Client: The target is large ribosomal subunit protein bL21c from Guillardia theta.

Target sequence: MKYAIIEASGKQFWVEPGRFYDFNSLNVEPGDKIALTRVLLINDNGNITVGKPCLDNVKVEATVLGHLRGQKVTVYKMQPKKKTRKKQGHRTNLTRLLIDNIIN

Starting nanobody sequence: ELQLVESGGGLVQAGGSLTVSCAASGRTFDIVIWGWSRQAPGKERELVAGIHRGVTKIYADTVKGRFTISRDNAKNTLYLQMNSLKPEDTAMYYCAAVLLVGGENAKEYWGQGTQVTVSG

Backbone model:
């Protein structure tokens, strides 16, 4: 079984080649090839290397599939002296990446 | 040497719930990852859920919101609570752990698996 644990935007992802995952938005275009370098662990068919916290000279290659908007959340801001309540609709922007390869 | 034994698999109706367990014995410290993979008939084994460094819970997107992973340190047991089960969740569920074996190197241990079958 081949996988890696990577870190991006304060989240950890348990990624396998050939699968896609949704990351916080990146300044990239669909079709771009990028590398994720904050790799915490690699398992290459039972050959496992653990980072401290990140591995050196390791990368996860990915292809940008596109951008999408995530789940809508409601944000409330209270101003006690004014007794005003500001409601703000917000959706997280996401970038979908196809994991192409884990390079060790 | 670490040993892993899964239990709690069985037959369940679609929409139902099931908990599978993984009991660890032997060397149970220095676990970097403790988690679940599954293999459906004719498919490759896939990651389901794991706990990284005893703290960070990570789920496959296909099970997120439906499955909950947890561990009981006193019993050295890992649990996977599976809710809202679908026929496509039918698989052999394998427990696996990755232990540090000196410095940066680690070794992976697998259980024998427990069958989960979801009928529609």

Consultant: Every structure and every effect on binding here is a computed prediction, with no measurement behind it.

Client: Numbering each chain sequentially, what does I58L in the binder's CDR2 do?

Consultant: It is predicted to be beneficial. Ile58 lies against the target's Gln12, Phe13 and Trp14, while leucine keeps Gln12 and Trp14 and lets go of Phe13. The two side chains are equal in size but branch at different points, so the gain probably comes from shape. Leu58 enters the parent sequence.

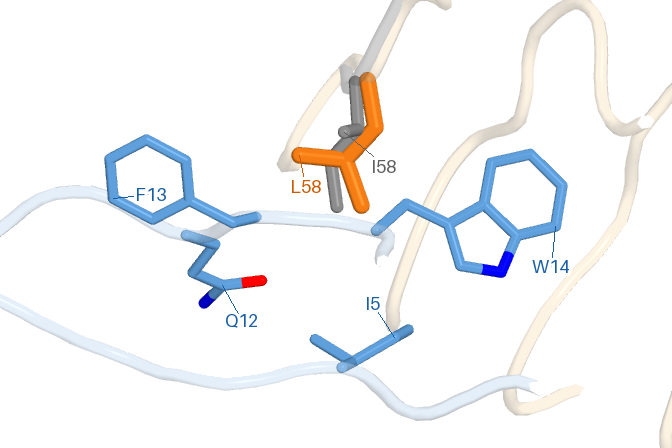
The I58L site, with the old side chain in gray, the new one in orange, and target residues Ile5, Gln12, Phe13 and Trp14 in blue. Only one of the repeated predictions is pictured each time, with dashes for its possible hydrogen bonds; the description keeps to bonds found in a majority of the models.

Client: What about an aromatic ring there, with L58F?

Consultant: This variant is expected to be a weaker binder. Phenylalanine reaches the target's Phe13 as well as Gln12 and Trp14, and binder Glu104 gains contact with target Thr49 and Val50. However, the backbone hydrogen bond from binder Leu47 to target Glu16 disappears. The ring may shift how the nanobody sits, and Leu58 stays.

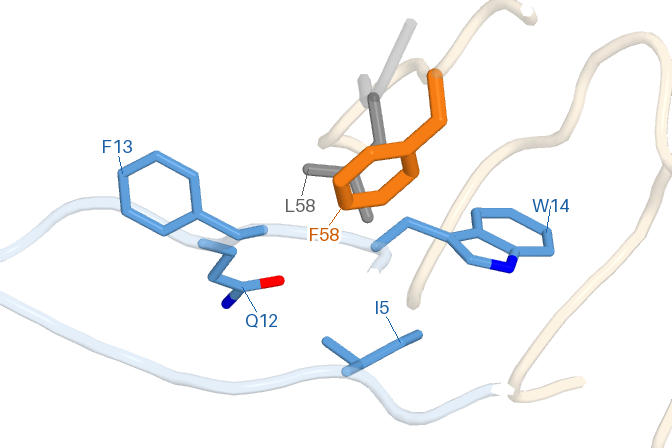
L58F beside target residues Ile5, Gln12, Phe13 and Trp14.

Client: And a smaller side chain, L58V?

Consultant: That is predicted to be strongly deleterious. Leucine rests on the target's Gln12 and Trp14, but the valine variant cannot be placed reliably on the target, so its contacts are unknown. Valine may be too short to cover this patch.

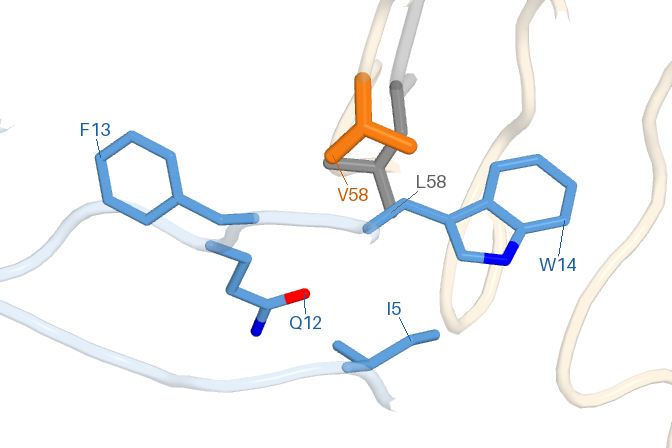
L58V with target residues Ile5, Gln12, Phe13 and Trp14.

Client: How does I33L in CDR1 fare?

Consultant: It is predicted to improve binding. Both side chains occupy the hydrophobic patch formed by the target's Tyr3, Ile5, Trp14 and Leu41. The differences appear in CDR3, where binder Glu104 now touches target Thr49 and Val50, and binder Ala106 forms a backbone hydrogen bond with target Ile48. Leucine may let the whole nanobody settle more closely. The parent sequence now carries Leu33 and Leu58.

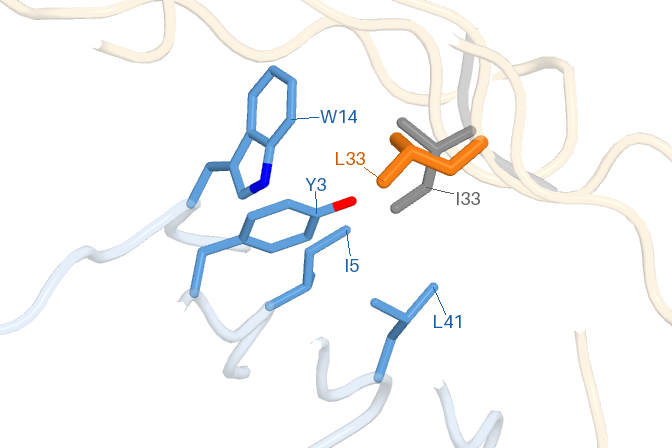
I33L among target residues Tyr3, Ile5, Trp14 and Leu41.

Client: What happens with G50F in the binder's CDR2?

Consultant: It is computed to be highly unfavorable. Binder Gly50 only grazes the target's Trp14. Phenylalanine presses against that ring, but binder Leu33 loses its own contact with it. Binder Ser37 also leaves target Met1, and the salt bridge from binder Glu46 to target Arg19 breaks. The added bulk seems to wedge the surfaces apart, so glycine stays.

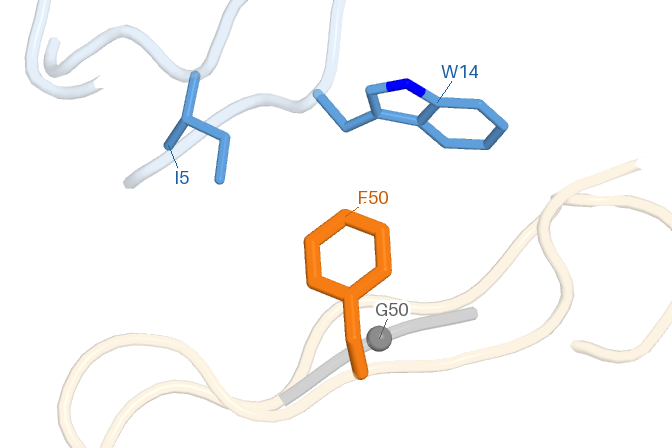
G50F next to target residues Ile5 and Trp14.

Client: Back in CDR1, what is the effect of L33Y?

Consultant: It is predicted to impair binding severely. Leucine nestles among the target's Tyr3, Ile5, Trp14 and Leu41, whereas no dependable arrangement of the complex emerges with tyrosine. A plausible reason is that a rigid ring with a polar hydroxyl is too much for this hydrophobic space.

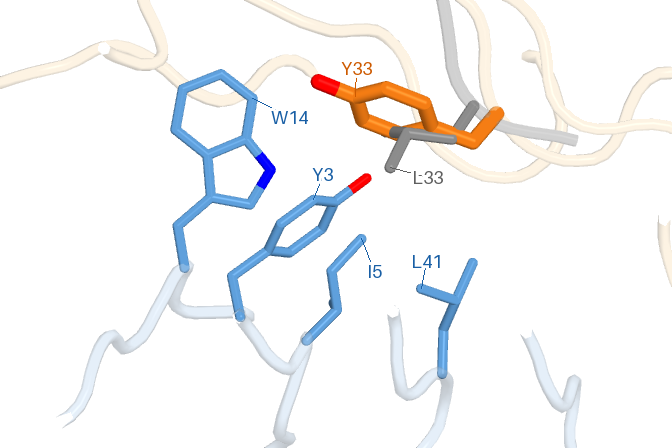
L33Y with target residues Tyr3, Ile5, Trp14 and Leu41.

Client: What about A106I in CDR3?

Consultant: This substitution is predicted to be harmful. Alanine touches the target's Ile48 and shares a backbone hydrogen bond with it. Isoleucine spreads over target Ile48, Thr49 and Val50 but forfeits that bond. Binder Glu104 loses its backbone bond to target Val50 and its contact with Thr49, and binder Leu47 loses its bond to target Glu16. The extra packing apparently fails to repay the lost hydrogen bonds.

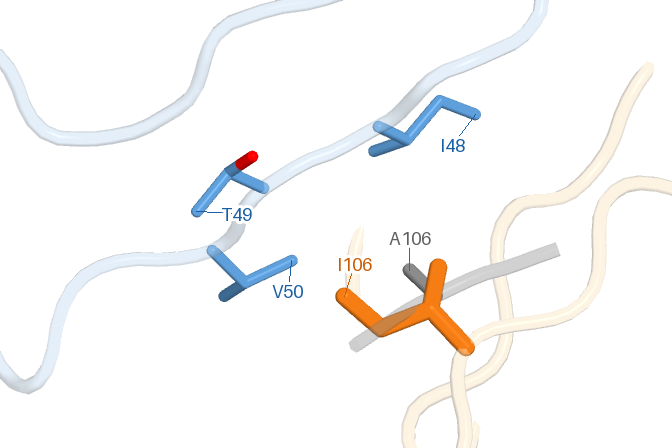
A106I alongside target residues Ile48, Thr49 and Val50.

Client: And A106F?

Consultant: That one is predicted to be neutral. Phenylalanine lies on the target's Ile48 and Val50, and the backbone bonds to both are again lost, as are the contacts of binder Leu100 with target Val50 and binder Glu104 with target Thr49. Glu104 gains a salt bridge to target Lys52, however, which together with the ring's packing may offset the losses. The substitution is not carried forward.

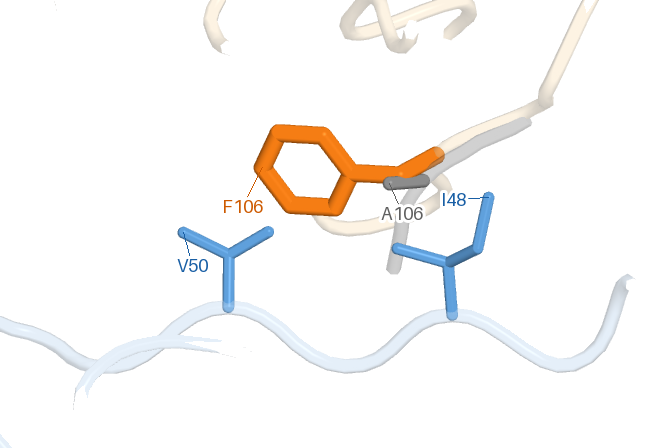
A106F beside target residues Ile48 and Val50.

Client: What does H52W do in CDR2?

Consultant: Predicted binding is about the same. Binder His52 touches the target's Ile5 and Leu40 and hydrogen-bonds to Gln12. Tryptophan exchanges that bond for contact with target Leu41, which binder Leu33 then loses. Binder Arg53 and Thr56 also release target Gly51 and Gln12, respectively. It looks like an even trade, and the parent sequence keeps histidine.

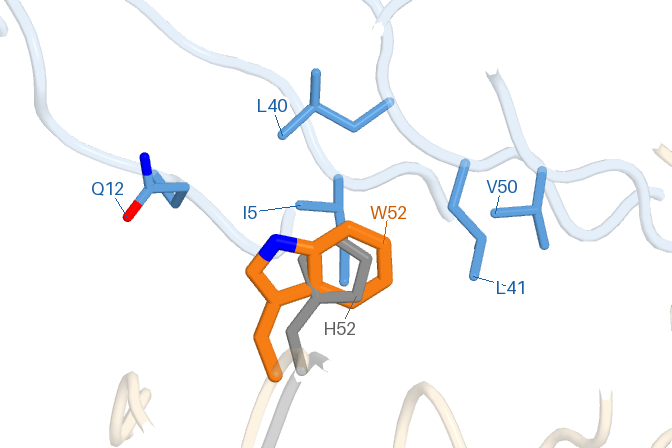
H52W among target residues Ile5, Gln12, Leu40, Leu41 and Val50.

Client: What if CDR3 loses a charge, through E104V?

Consultant: The change is predicted to be harmless, though it brings no gain. Like glutamate, valine touches the target's Thr49 and Val50 and keeps the backbone hydrogen bond with Val50, giving up only Leu55. A bond between backbones needs no particular side chain, which probably explains the tolerance. Glu104 is retained.

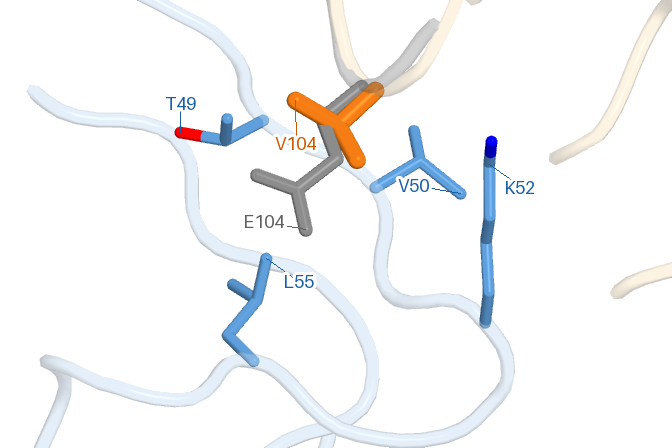
E104V with target residues Thr49, Val50, Lys52 and Leu55.

Client: How does the binder respond to G50A?

Consultant: Alanine is computed to be unfavorable, though less so than phenylalanine. Its methyl group meets the target's Trp14, which glycine hardly reaches, and binder Leu33 again loses that ring. The links from binder Ser37 to target Met1 and binder Glu46 to target Arg19 go too. New hydrogen bonds, from binder Arg53 to the backbone of target Pro53 and from binder Thr56 to target Gln12, do not appear to compensate. Even a methyl seems to crowd this spot.

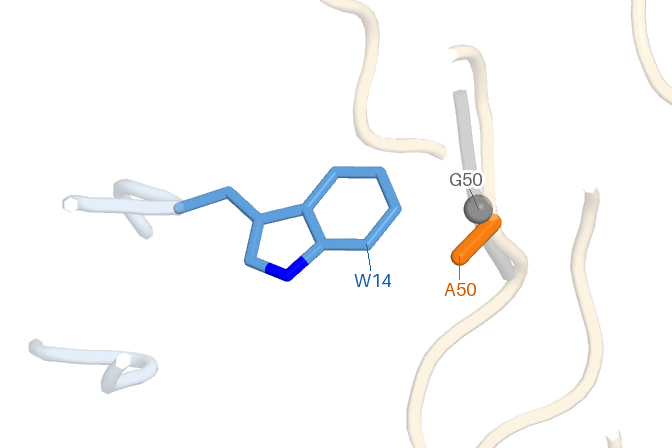
G50A facing the target's Trp14.

Client: What comes of A106G?

Consultant: This variant is expected to be a stronger binder. Glycine keeps the backbone hydrogen bond with the target's Ile48 and gives up alanine's packing against it. No new contact accounts for the gain, although glycine's flexibility might let the loop pair with the target strand under less strain. Gly106 joins Leu33 and Leu58 in the parent sequence.

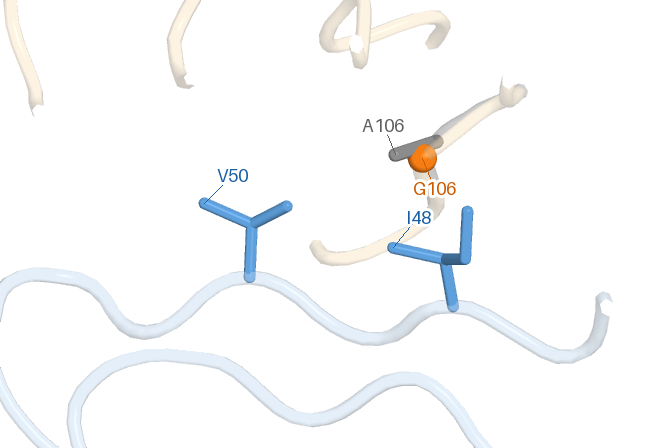
A106G next to target residues Ile48 and Val50.

Client: And G106R, from that parent sequence?

Consultant: It is predicted to be very harmful. Glycine bonds to the backbone of the target's Ile48, but with arginine there is no trustworthy model of the complex. Size alone is an unlikely cause, since phenylalanine is tolerated in place of alanine. A long, charged side chain may be particularly hard to accommodate here.

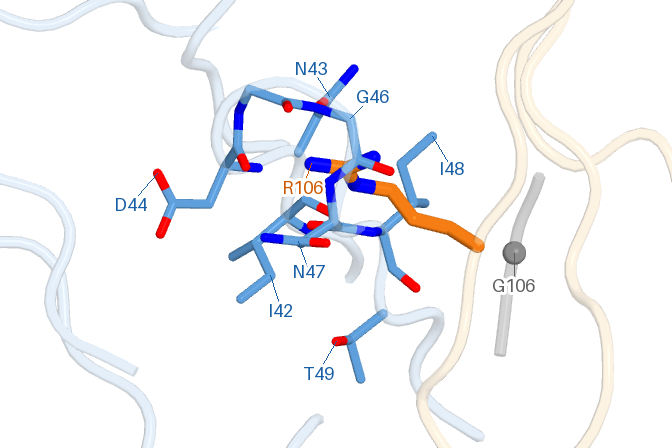
G106R laid onto the parent sequence's pose, with the target stretch from Ile42 to Thr49.

Client: How does L33M compare?

Consultant: It is expected to be a much weaker binder. Methionine keeps the target's Ile5 and Trp14 but misses Tyr3 and Leu41, both of which leucine reaches. Binder Ser37 also parts from target Met1, and binder Leu47 loses its backbone bond to target Glu16. Hydrophobicity alone seems insufficient, with an unbranched chain filling this patch less well than leucine's forked tip.

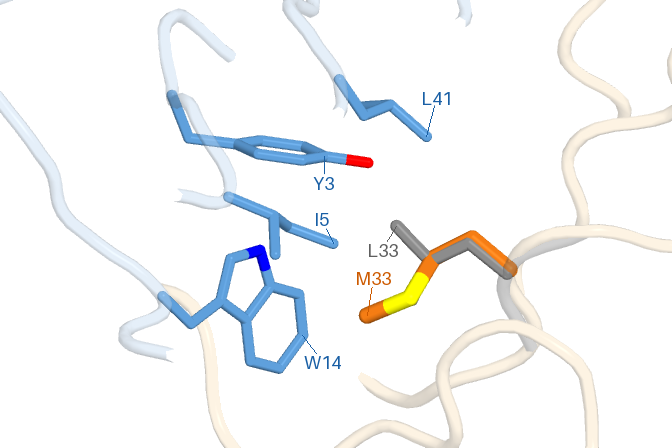
L33M among target residues Tyr3, Ile5, Trp14 and Leu41.

Client: What about R53W in CDR2?

Consultant: It is computed to be neutral. Binder Arg53 donates a hydrogen bond to the backbone of the target's Gly51, while tryptophan merely brushes target Val50. That bond presumably contributes little, as is common when water can serve as an alternative partner. The parent sequence keeps arginine.

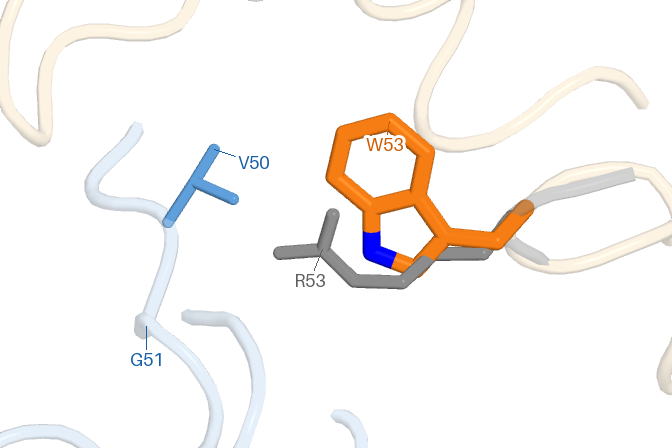
R53W near target residues Val50 and Gly51.

Client: What does G50P do to the binder?

Consultant: It is predicted to impair binding greatly. Proline turns glycine's glancing approach to the target's Trp14 into full contact, but binder Ser37 loses target Met1, and binder Leu58 loses the contact it has with target Ile5 in the parent sequence. Crowding is again a likely cause, and proline's ring may also distort the backbone.

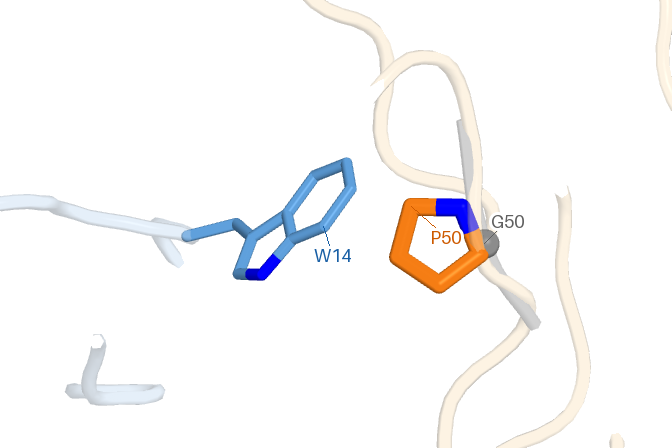
G50P beside the target's Trp14.

Client: And V98I in CDR3?

Consultant: The predicted effect is neutral. Valine touches the target's Ile48, and the longer isoleucine reaches Leu41 as well, while binder Leu47 loses its backbone bond to target Glu16. The two changes may cancel, or both may be minor. Val98 stays.

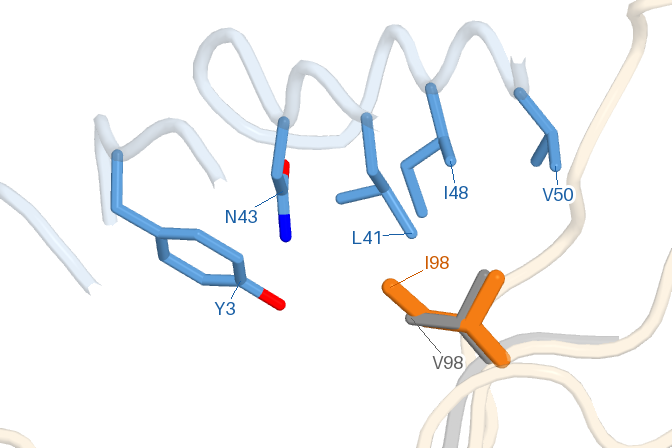
V98I with target residues Tyr3, Leu41, Asn43, Ile48 and Val50.

Client: Which variant is best overall?

Consultant: The one combining I33L, I58L and A106G. It is predicted to bind far better than the starting nanobody, and its interface is modelled with confidence.

Its sequence: ELQLVESGGGLVQAGGSLTVSCAASGRTFDIVLWGWSRQAPGKERELVAGIHRGVTKLYADTVKGRFTISRDNAKNTLYLQMNSLKPEDTAMYYCAAVLLVGGENGKEYWGQGTQVTVSG

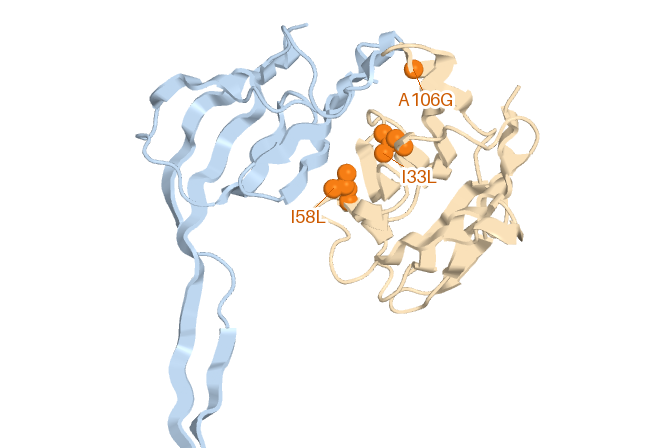
The whole final complex, with the target in pale blue, the binder in pale orange and the side chains that differ from the start as orange spheres.

Client: What does this target want from a binder?

Consultant: The predictions favor a closely fitted hydrophobic surface over the target's Tyr3, Ile5, Trp14 and Leu41. Leucine is the best residue tried at binder positions 33 and 58, ahead even of isoleucine. Binder position 50 does best as glycine, apparently leaving room for target Trp14.

They also favor backbone pairing in CDR3, from binder positions 104 and 106 to the target's Val50 and Ile48, with glycine preferred at 106. Binder Val32, Val98 and Leu100 add hydrophobic contacts along that strand. In the framework, Leu47 covers target Met1, Tyr3, Trp14 and Glu16, and binder Glu46 pairs with target Arg19, though no variant tests those two positions directly. Binder positions 52, 53, 98 and 104 each accept the one substitution tried, without predicted gain.

The computed results argue against alanine, proline or phenylalanine at binder position 50, tyrosine or methionine at 33, valine or phenylalanine at 58, and isoleucine or arginine at 106. A bigger side chain often gains contacts of its own while costing others elsewhere, so the predictions favor matching shape over adding bulk.